Our target is a DNA-binding protein of the MmcQ/YjbR family from Sphingosinicellaceae, or possibly one domain of it. The site spans several helices and an adjoining loop, and mixes hydrophobic side chains with charged ones. The binder is a nanobody, numbered sequentially along its chain rather than by an antibody scheme.

Here is the target: MPNDLAALESRLRARALAYPEAWEDFPWGERVVKVRKKIFLFLYRTDEALTAGTKLPVSHEFARMFDACTPTGYGLGKSGWITTRLTPATDFDPGLLEDWLDESYRTIAPRTLVKSLP

And here is the starting nanobody: QVQLQESGGGLVQAGGSLRLSCAASGSIDTYQLYGWYRQAPGKEREFVATITWRGRTYYADSVKGRFTISRDNAKNTVYLQMNSLKPEDTAVYYCAVAFLPEDYPGPVKRYWGQGTQVTVSS

Co-folded model of the target and the binder:
Amino acid sequence: MPNDLAALESRLRARALAYPEAWEDFPWGERVVKVRKKIFLFLYRTDEALTAGTKLPVSHEFARMFDACTPTGYGLGKSGWITTRLTPATDFDPGLLEDWLDESYRTIAPRTLVKSLP
Amino acid sequence: QVQLQESGGGLVQAGGSLRLSCAASGSIDTYQLYGWYRQAPGKEREFVATITWRGRTYYADSVKGRFTISRDNAKNTVYLQMNSLKPEDTAVYYCAVAFLPEDYPGPVKRYWGQGTQVTVSS
């Protein structure tokens, strides 16, 4: 089945905003989700693709084994940020993006908020 | 300090099976990523399989359908079941774990086992 990019975008956005103190912002016009003042998710969609950026200090080498995943540009890749780009035809497990969203939040958020997670 | 100990390697005929084990000792914090890697003589270390903190599994194309990674949280042990073995699977197999430390942004904790030899004869 081809990916439903709009549905996947909504799924990831809803999951991200459910984290403690998460909020969305549009610096430079693109959606990010933040905790306090720090971004833990870049998330935007075009007609052609859904793009998600997550900070993966643990998983970044594993993530790079997927064709859909590349180190995030503008030097962010050096700190473990990975950009995942999905077209309708891309064969990729969306549950892995949810795992990576969780890793990114746990990486960025204050320790007290992370300790409150199940 | 975490120590990883692999076991279960050996000599097996093509078409045979082996089950590798990786027992972890020490304190492993949350959000761990376990993996199996292998290195044949004269080649670079390559990815074999991983199991995520939430239990999702992923495999290199060369082993899909033949190898299965699994985890027993009670025993703090990760397994690699290797079926339909081929001479090309001959390598030293390494277990690895990475996880976020509780004191992040401190360095990510990464540990490797010593390796266990798997030799598949034709």
């Amino acid at each position: 089945m081809p990916n439903d990019l709009a549905a996947l975008e909504s799924r990831l956005r809803a999951r991200a905003l459910a984290y403690p103190e998460a909020w969305e912002d549009f610096p430079w016009g693109e959606r990010v989700v933040k905790v306090r003042k720090k971004i833990f998710l870049f998330l935007y969609r075009t007609d052609e693709a859904l793009t998600a950026g997550t900070k993966l200090p643990v998983s970044h080498e594993f993530a790079r084994m997927f064709d859909a995943c590349t180190p995030t540009g503008y030097g962010l890749g050096k700190s473990g940020w990975i950009t995942t780009r999905l077209t309708p035809a891309t064969d990729f497990d969306p549950g892995l993006l949810e795992d990576w969203l969780d890793e990114s939040y746990r990486t960025i958020a204050p320790r007290t908020l992370v300790k409150s997670l199940p | 300090q975490v120590q990883l100990q692999e076991s279960g390697g050996g000599l097996v005929q093509a078409g045979g099976s082996l089950r590798l084990s990786c027992a972890a000792s020490g304190s492993i914090d949350t959000y761990q990523l376990y993996g199996w890697y292998r290195q044949a003589p004269g080649k670079e270390r390559e990815f074999v399989a991983t199991i995520t903190w939430r239990g999702r599994t992923y495999y290199a194309d060369s082993v899909k359908g033949r190898f299965t990674i699994s985890r027993d949280n009670a025993k703090n042990t990760v397994y690699l079941q290797m079926n339909s073995l081929k001479p090309e699977d001959t390598a030293v197999y390494y277990c690895a774990v990475a996880f976020l430390p509780e004191d992040y942004p401190g360095p990510v904790k990464r540990y490797w086992g010593q390796g266990t030899q798997v030799t598949v004869s034709s």

Every structure and binding effect I describe is computed, not measured. Each trial makes a replacement in the current lead, meaning the best design so far, and is compared with it.

## Trial 1: Val108Phe

The way I see it, Val108Phe is a large predicted loss for binding. The binder's valine, in CDR3, rests against the target's Pro57 and Val58. With phenylalanine, no reliable binding arrangement emerges, so I can only infer that the ring is too bulky. We keep the starting design.

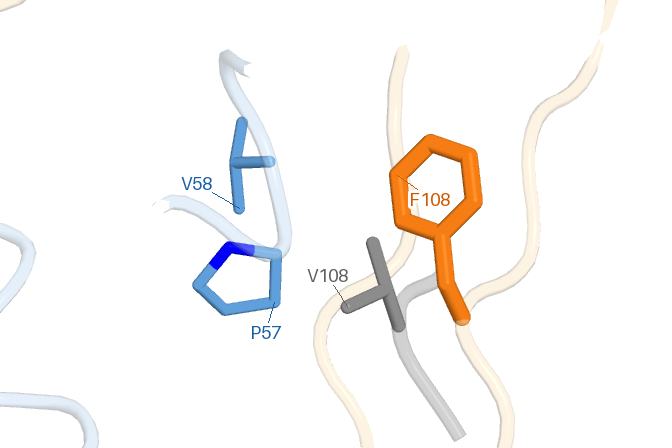
Val108Phe is laid onto the earlier pose, with the old side chain gray, the new one orange, and the target's Pro57 and Val58 blue. Throughout, dashed lines are the polar contacts of just the one model drawn; the text follows the consensus of the predictions, so the two can differ.

## Trial 2: Arg110Glu

The predicted effect of Arg110Glu on binding is negative. This CDR3 arginine hydrogen bonds to the backbone of the target's Pro57, while glutamate finds no lasting partner. That makes chemical sense, since arginine can donate to a backbone carbonyl and a carboxylate cannot. Arginine stays.

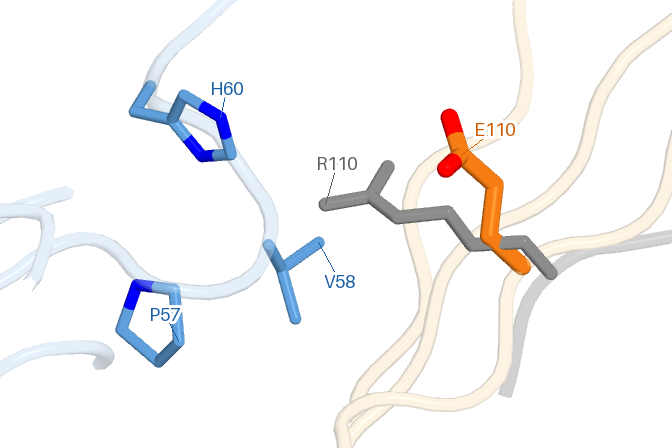
Arg110Glu is shown with the target's Pro57, Val58 and His60.

## Trial 3: Arg56Ala

Let's talk about Arg56Ala. It is predicted to hurt binding. From CDR2, the arginine lies against the target's Gly95 and Asp99, hydrogen bonding to the backbone of the first and forming a salt bridge with the second. Alanine keeps none of this, presumably lacking both reach and charge. The binder's Tyr104 also leaves the target's Pro57. We keep the arginine.

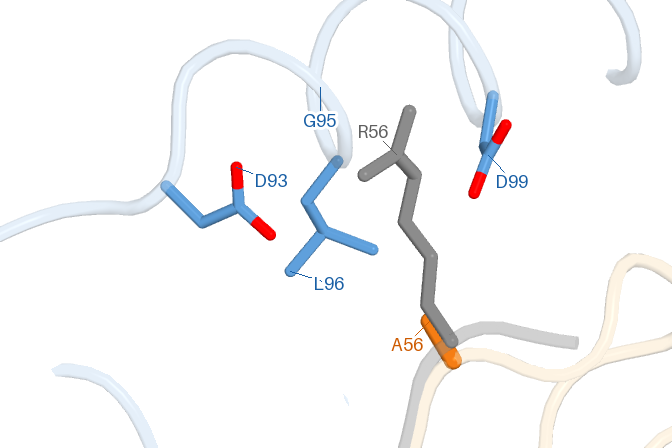
Arg56Ala appears beside the target's Asp93, Gly95, Leu96 and Asp99.

## Trial 4: Arg54Ser

In the Arg54Ser variant, the modelled interaction with the target is strengthened. This CDR2 arginine has a salt bridge to the target's Asp102, but also sits near the target's positively charged Arg15. Serine instead hydrogen bonds to the target's Asp99, and the binder's Tyr31 settles against Asp102. Relief from repulsion, together with the new contacts, probably outweighs the lost bridge. This becomes the current lead.

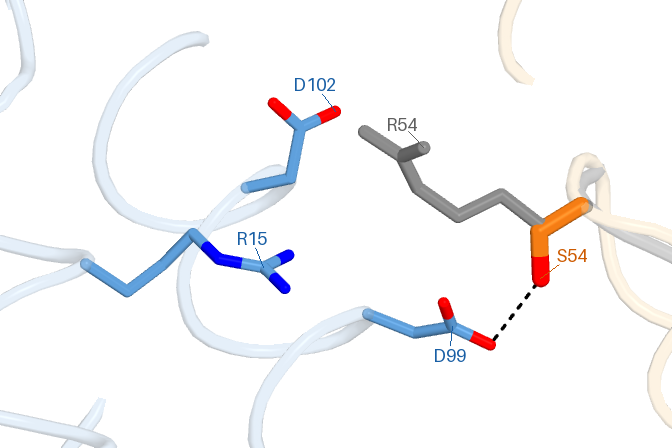
Arg54Ser is drawn with the target's Arg15, Asp99 and Asp102.

## Trial 5: Leu100Arg

As I see it, Leu100Arg is a major loss for predicted binding. The CDR3 leucine packs against the target's Pro57 and Val58, whereas arginine only grazes those and Thr107. The binder's Arg110 gains a hydrogen bond to the target's Val58 backbone and a salt bridge to its Glu61, but these don't compensate. A charged group seems a poor match for this nonpolar patch, and leucine stays.

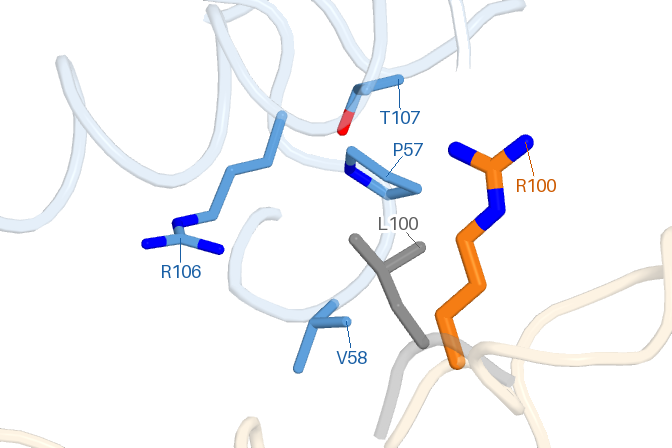
Leu100Arg is shown with the target's Pro57, Val58, Arg106 and Thr107.

## Trial 6: Tyr58Arg

The computed effect of Tyr58Arg on binding is strongly negative. The binder's CDR2 tyrosine lies against the target's Phe62, Phe66, Asp93 and Leu96, and hydrogen bonds to Asp93. You might expect arginine to suit that aspartate, yet the variant has no convincing pose. My inference is that the largely hydrophobic surroundings need the ring. We keep tyrosine.

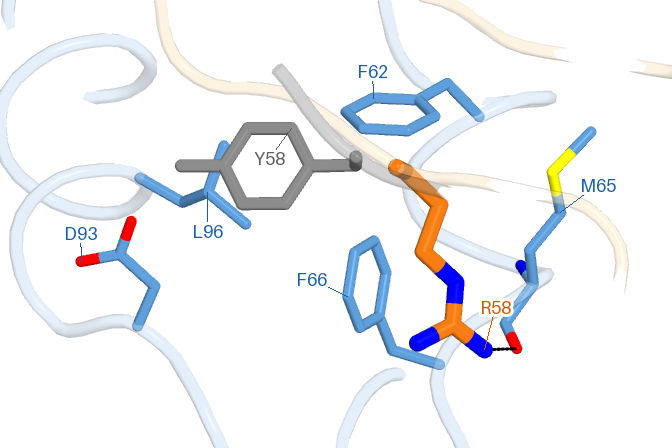
Tyr58Arg appears with the target's Phe62, Met65, Phe66, Asp93 and Leu96.

## Trial 7: Tyr104Gly

Now consider Tyr104Gly. It is expected to hurt binding. This CDR3 tyrosine leans on the target's Thr107, and glycine trades that for a backbone hydrogen bond to the target's Arg111. Elsewhere, the binder's Tyr31, Arg56 and Tyr58 lose their contacts with the target's Asp102, Asp93 and Phe66, respectively. Removing the side chain may loosen the wider fit. The current lead stands.

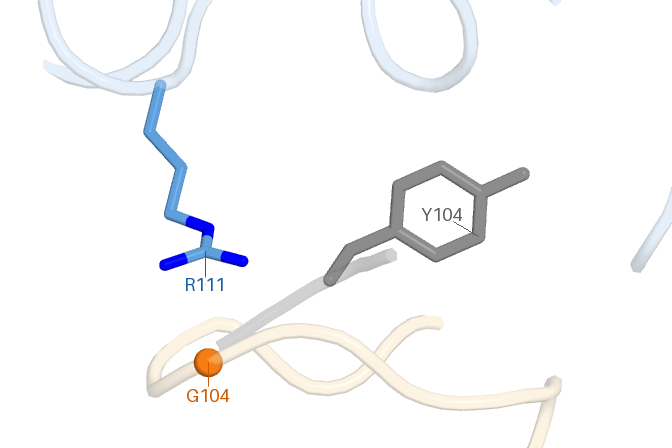
Tyr104Gly is shown near the target's Arg111, with the old binder laid onto the new pose.

## Trial 8: Tyr104Leu

In the Tyr104Leu variant, the predicted interaction is weakened. Leucine gives up tyrosine's packing on the target's Thr107 and merely brushes its Arg111. In this setting, a hydrophobic side chain alone doesn't seem to replace the ring's reach and shape. Tyrosine remains.

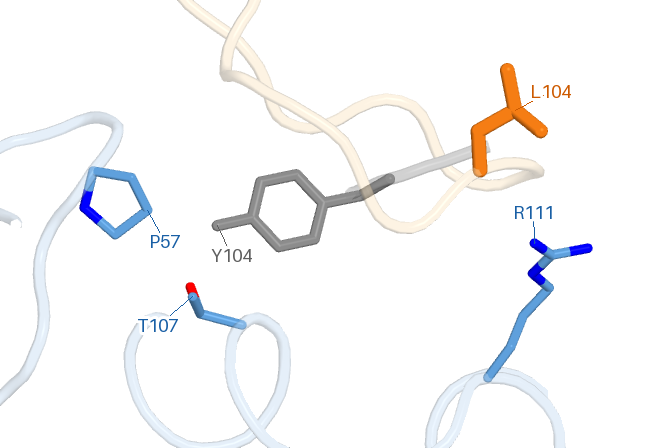
Tyr104Leu is drawn with the target's Pro57, Thr107 and Arg111.

## Trial 9: Thr52Leu

The way I see it, Thr52Leu is a predicted gain for binding. The CDR2 threonine hydrogen bonds to the target's Asp99, while leucine packs against it. The binder's Tyr31 moves off the target's Asp102, gaining contact with Val58 and a hydrogen bond to Glu103. The binder's Leu33 and Tyr58 lose packing on the target's Phe62 and Phe66, respectively.

Leucine may simply fit better, with the binder's Ser54 and Arg56 available as polar partners for the aspartate. We carry it forward alongside Ser54.

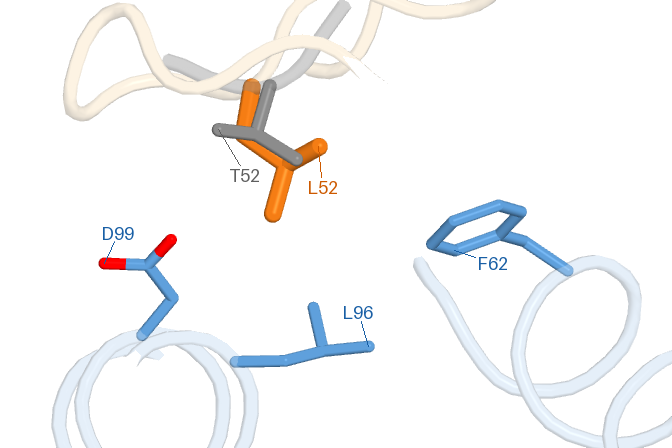
Thr52Leu appears with the target's Phe62, Leu96 and Asp99.

## Trial 10: Tyr104Leu with Leu52

The predicted effect of Tyr104Leu on this current lead is about neutral. Tyrosine here packs against the target's Pro57 and Thr107, while leucine only skims its Arg106 and Arg111. The contacts don't explain why that is now tolerated, but notice that the same replacement can fare differently in a different background. With nothing gained, we keep tyrosine.

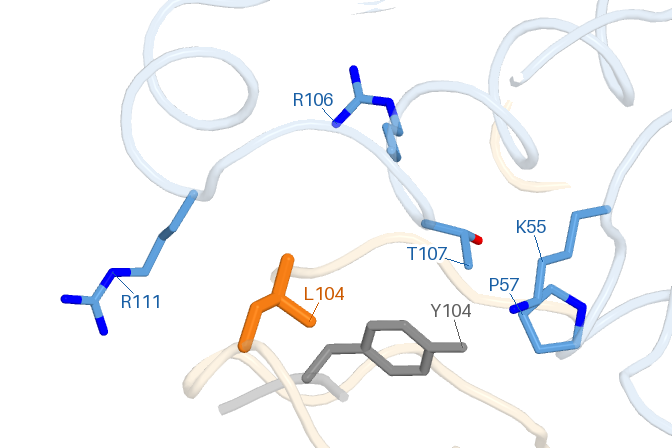
Tyr104Leu is shown with the target's Lys55, Pro57, Arg106, Thr107 and Arg111.

## Trial 11: Leu33Pro

Let's talk about Leu33Pro. It badly hurts predicted binding. This CDR1 leucine makes only light contact with the target's Val58, Ser59 and Phe62, yet the proline variant yields no dependable pose. Proline restricts the backbone and removes an amide hydrogen, so I suspect it disturbs the binder's own shape. Leucine stays.

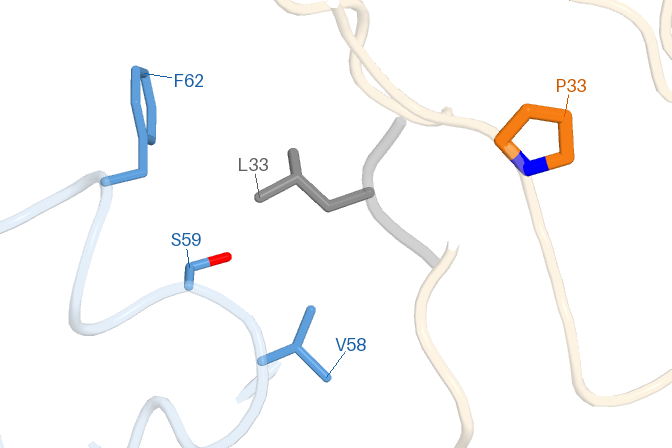
Leu33Pro is laid onto the earlier pose beside the target's Val58, Ser59 and Phe62.

## Trial 12: Tyr31Phe

With Tyr31Phe, the modelled interaction is weakened. The CDR1 tyrosine packs against the target's Val58, Glu103 and Arg106, and hydrogen bonds to Glu103. Phenylalanine still meets Glu103 and Arg106, but exchanges Val58 for Asp102 and loses the hydrogen bond. The missing hydroxyl is the likely cause, so the current lead is unchanged.

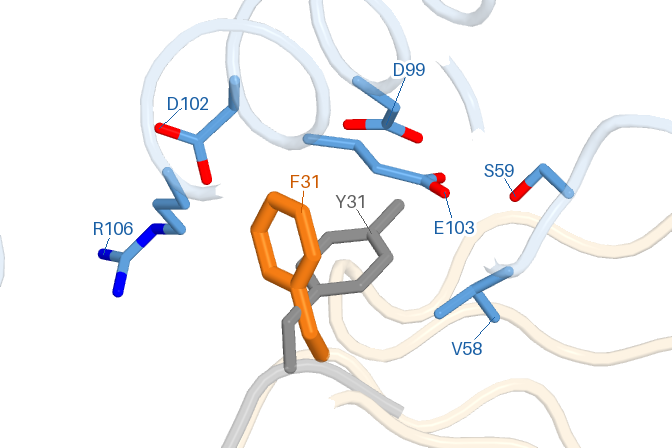
Tyr31Phe is drawn with the target's Val58, Ser59, Asp99, Asp102, Glu103 and Arg106.

## Trial 13: Leu52Ile

To my eye, Leu52Ile is a loss for predicted binding. Both side chains pack against the target's Asp99. The binder's Leu33 and Trp53 gain contact with the target's Phe62 and Asp102, respectively, but its Tyr31 loses the Val58 contact and the Glu103 hydrogen bond. Isoleucine, like the original threonine, branches right next to the backbone, which may suit this spot less well. We keep leucine.

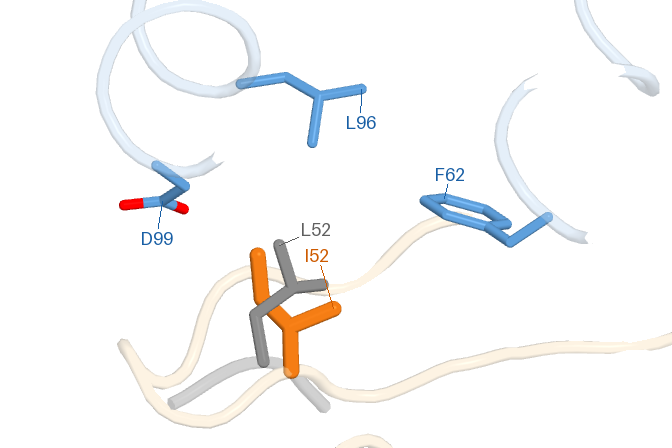
Leu52Ile appears with the target's Phe62, Leu96 and Asp99.

## Trial 14: Gln32Ile

The computed effect of Gln32Ile on binding is positive. This CDR1 glutamine has no consistent contact, while isoleucine packs against the target's Val58 and Glu103. The binder's Tyr31 lets go of both, hydrogen bond included. The binder's Leu33 gains packing on the target's Phe62, and its Tyr104 hydrogen bonds to the target's Lys55.

The binder's Arg56 does come near the like charge of the target's Arg11, but the added nonpolar packing plausibly outweighs the costs. Ile32 joins Leu52 and Ser54 in the current lead.

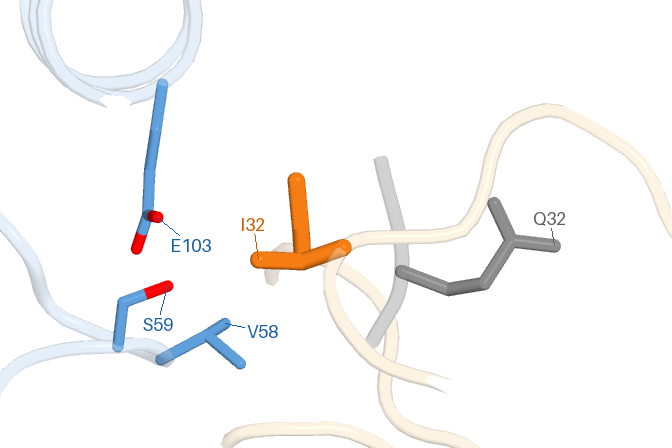
Gln32Ile is shown with the target's Val58, Ser59 and Glu103.

## Trial 15: Tyr104Pro

Consider Tyr104Pro. It is predicted to hurt binding severely. Tyrosine now hydrogen bonds to the target's Lys55 and packs against Lys55, Pro57 and Thr107. Proline holds no stable contact, and the pose shifts.

The binder's Ile32 comes away from the target's Val58 and Glu103. There are offsets: the binder's Tyr31 engages the target's Arg106, its Arg110 bonds to the target's Pro57 backbone, and its Arg56 leaves the target's Arg11. They fall short, probably because proline both removes the ring and constrains the loop. Tyrosine stays.

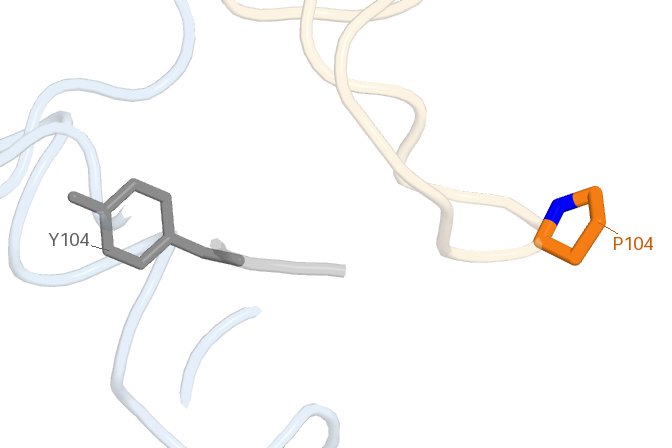
Tyr104Pro is shown with the old binder laid onto the new pose and no target residue near enough to draw.

## Trial 16: Val108Pro

In the Val108Pro variant, the predicted interaction is essentially preserved. Valine here touches the target's Val58, and proline touches both Pro57 and Val58. The binder's Arg110 gains a hydrogen bond to that Val58 backbone, while its Tyr104 loses packing on Pro57. Unlike phenylalanine, proline is compact, which may be why it fits. With no clear advantage, it isn't carried forward.

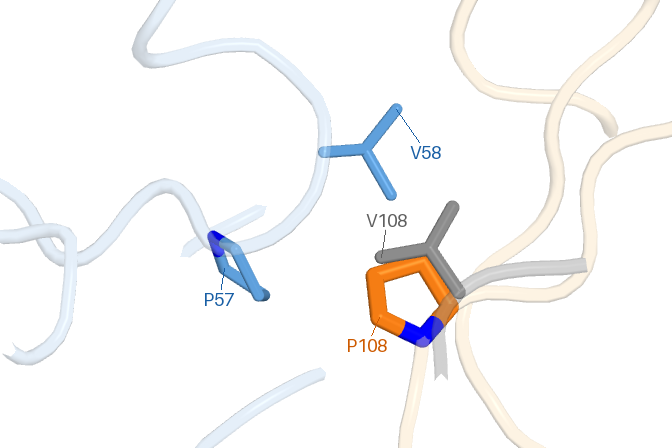
Val108Pro is drawn with the target's Pro57 and Val58.

## What this target wants

The best design overall carries Gln32Ile, Thr52Leu and Arg54Ser. It is predicted to bind far better than the start, and its interface is modelled with confidence.

Here is its sequence: QVQLQESGGGLVQAGGSLRLSCAASGSIDTYILYGWYRQAPGKEREFVATILWSGRTYYADSVKGRFTISRDNAKNTVYLQMNSLKPEDTAVYYCAVAFLPEDYPGPVKRYWGQGTQVTVSS

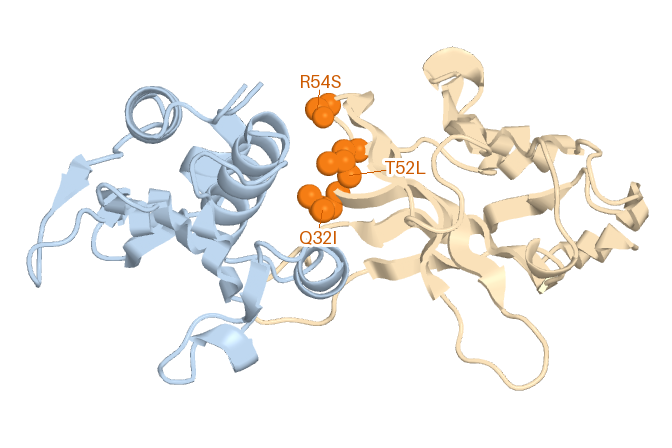
The final complex is shown with the target pale blue, the binder pale orange, and side chains that differ from the start as orange spheres.

The predictions favor nonpolar cover for the target's Pro57 and Val58, supplied by the binder's Ile32, Leu33, Leu100 and a compact residue at 108. Around the target's Phe62, they favor the binder's Tyr58, which also hydrogen bonds to the target's Asp93. The binder's Phe47 and Thr50 pack there too, though neither is tested.

At the target's Asp99, the preferred binder combination is leucine at 52 for packing, serine at 54 for a hydrogen bond, and arginine at 56, which forms salt bridges to both Glu98 and Asp99. At binder position 104, tyrosine reaches the target's Lys55, Pro57 and Thr107, and no replacement tried beats it. The binder's Tyr31 and Arg110 also outperform their tested replacements, although neither holds a steady contact in the final model.

In the binder, the predictions argue against arginine at 58 or 100, arginine at 54 beside the target's Arg15, a bulky ring at 108, early branching at 52, glycine at 104, and proline at 33 or 104.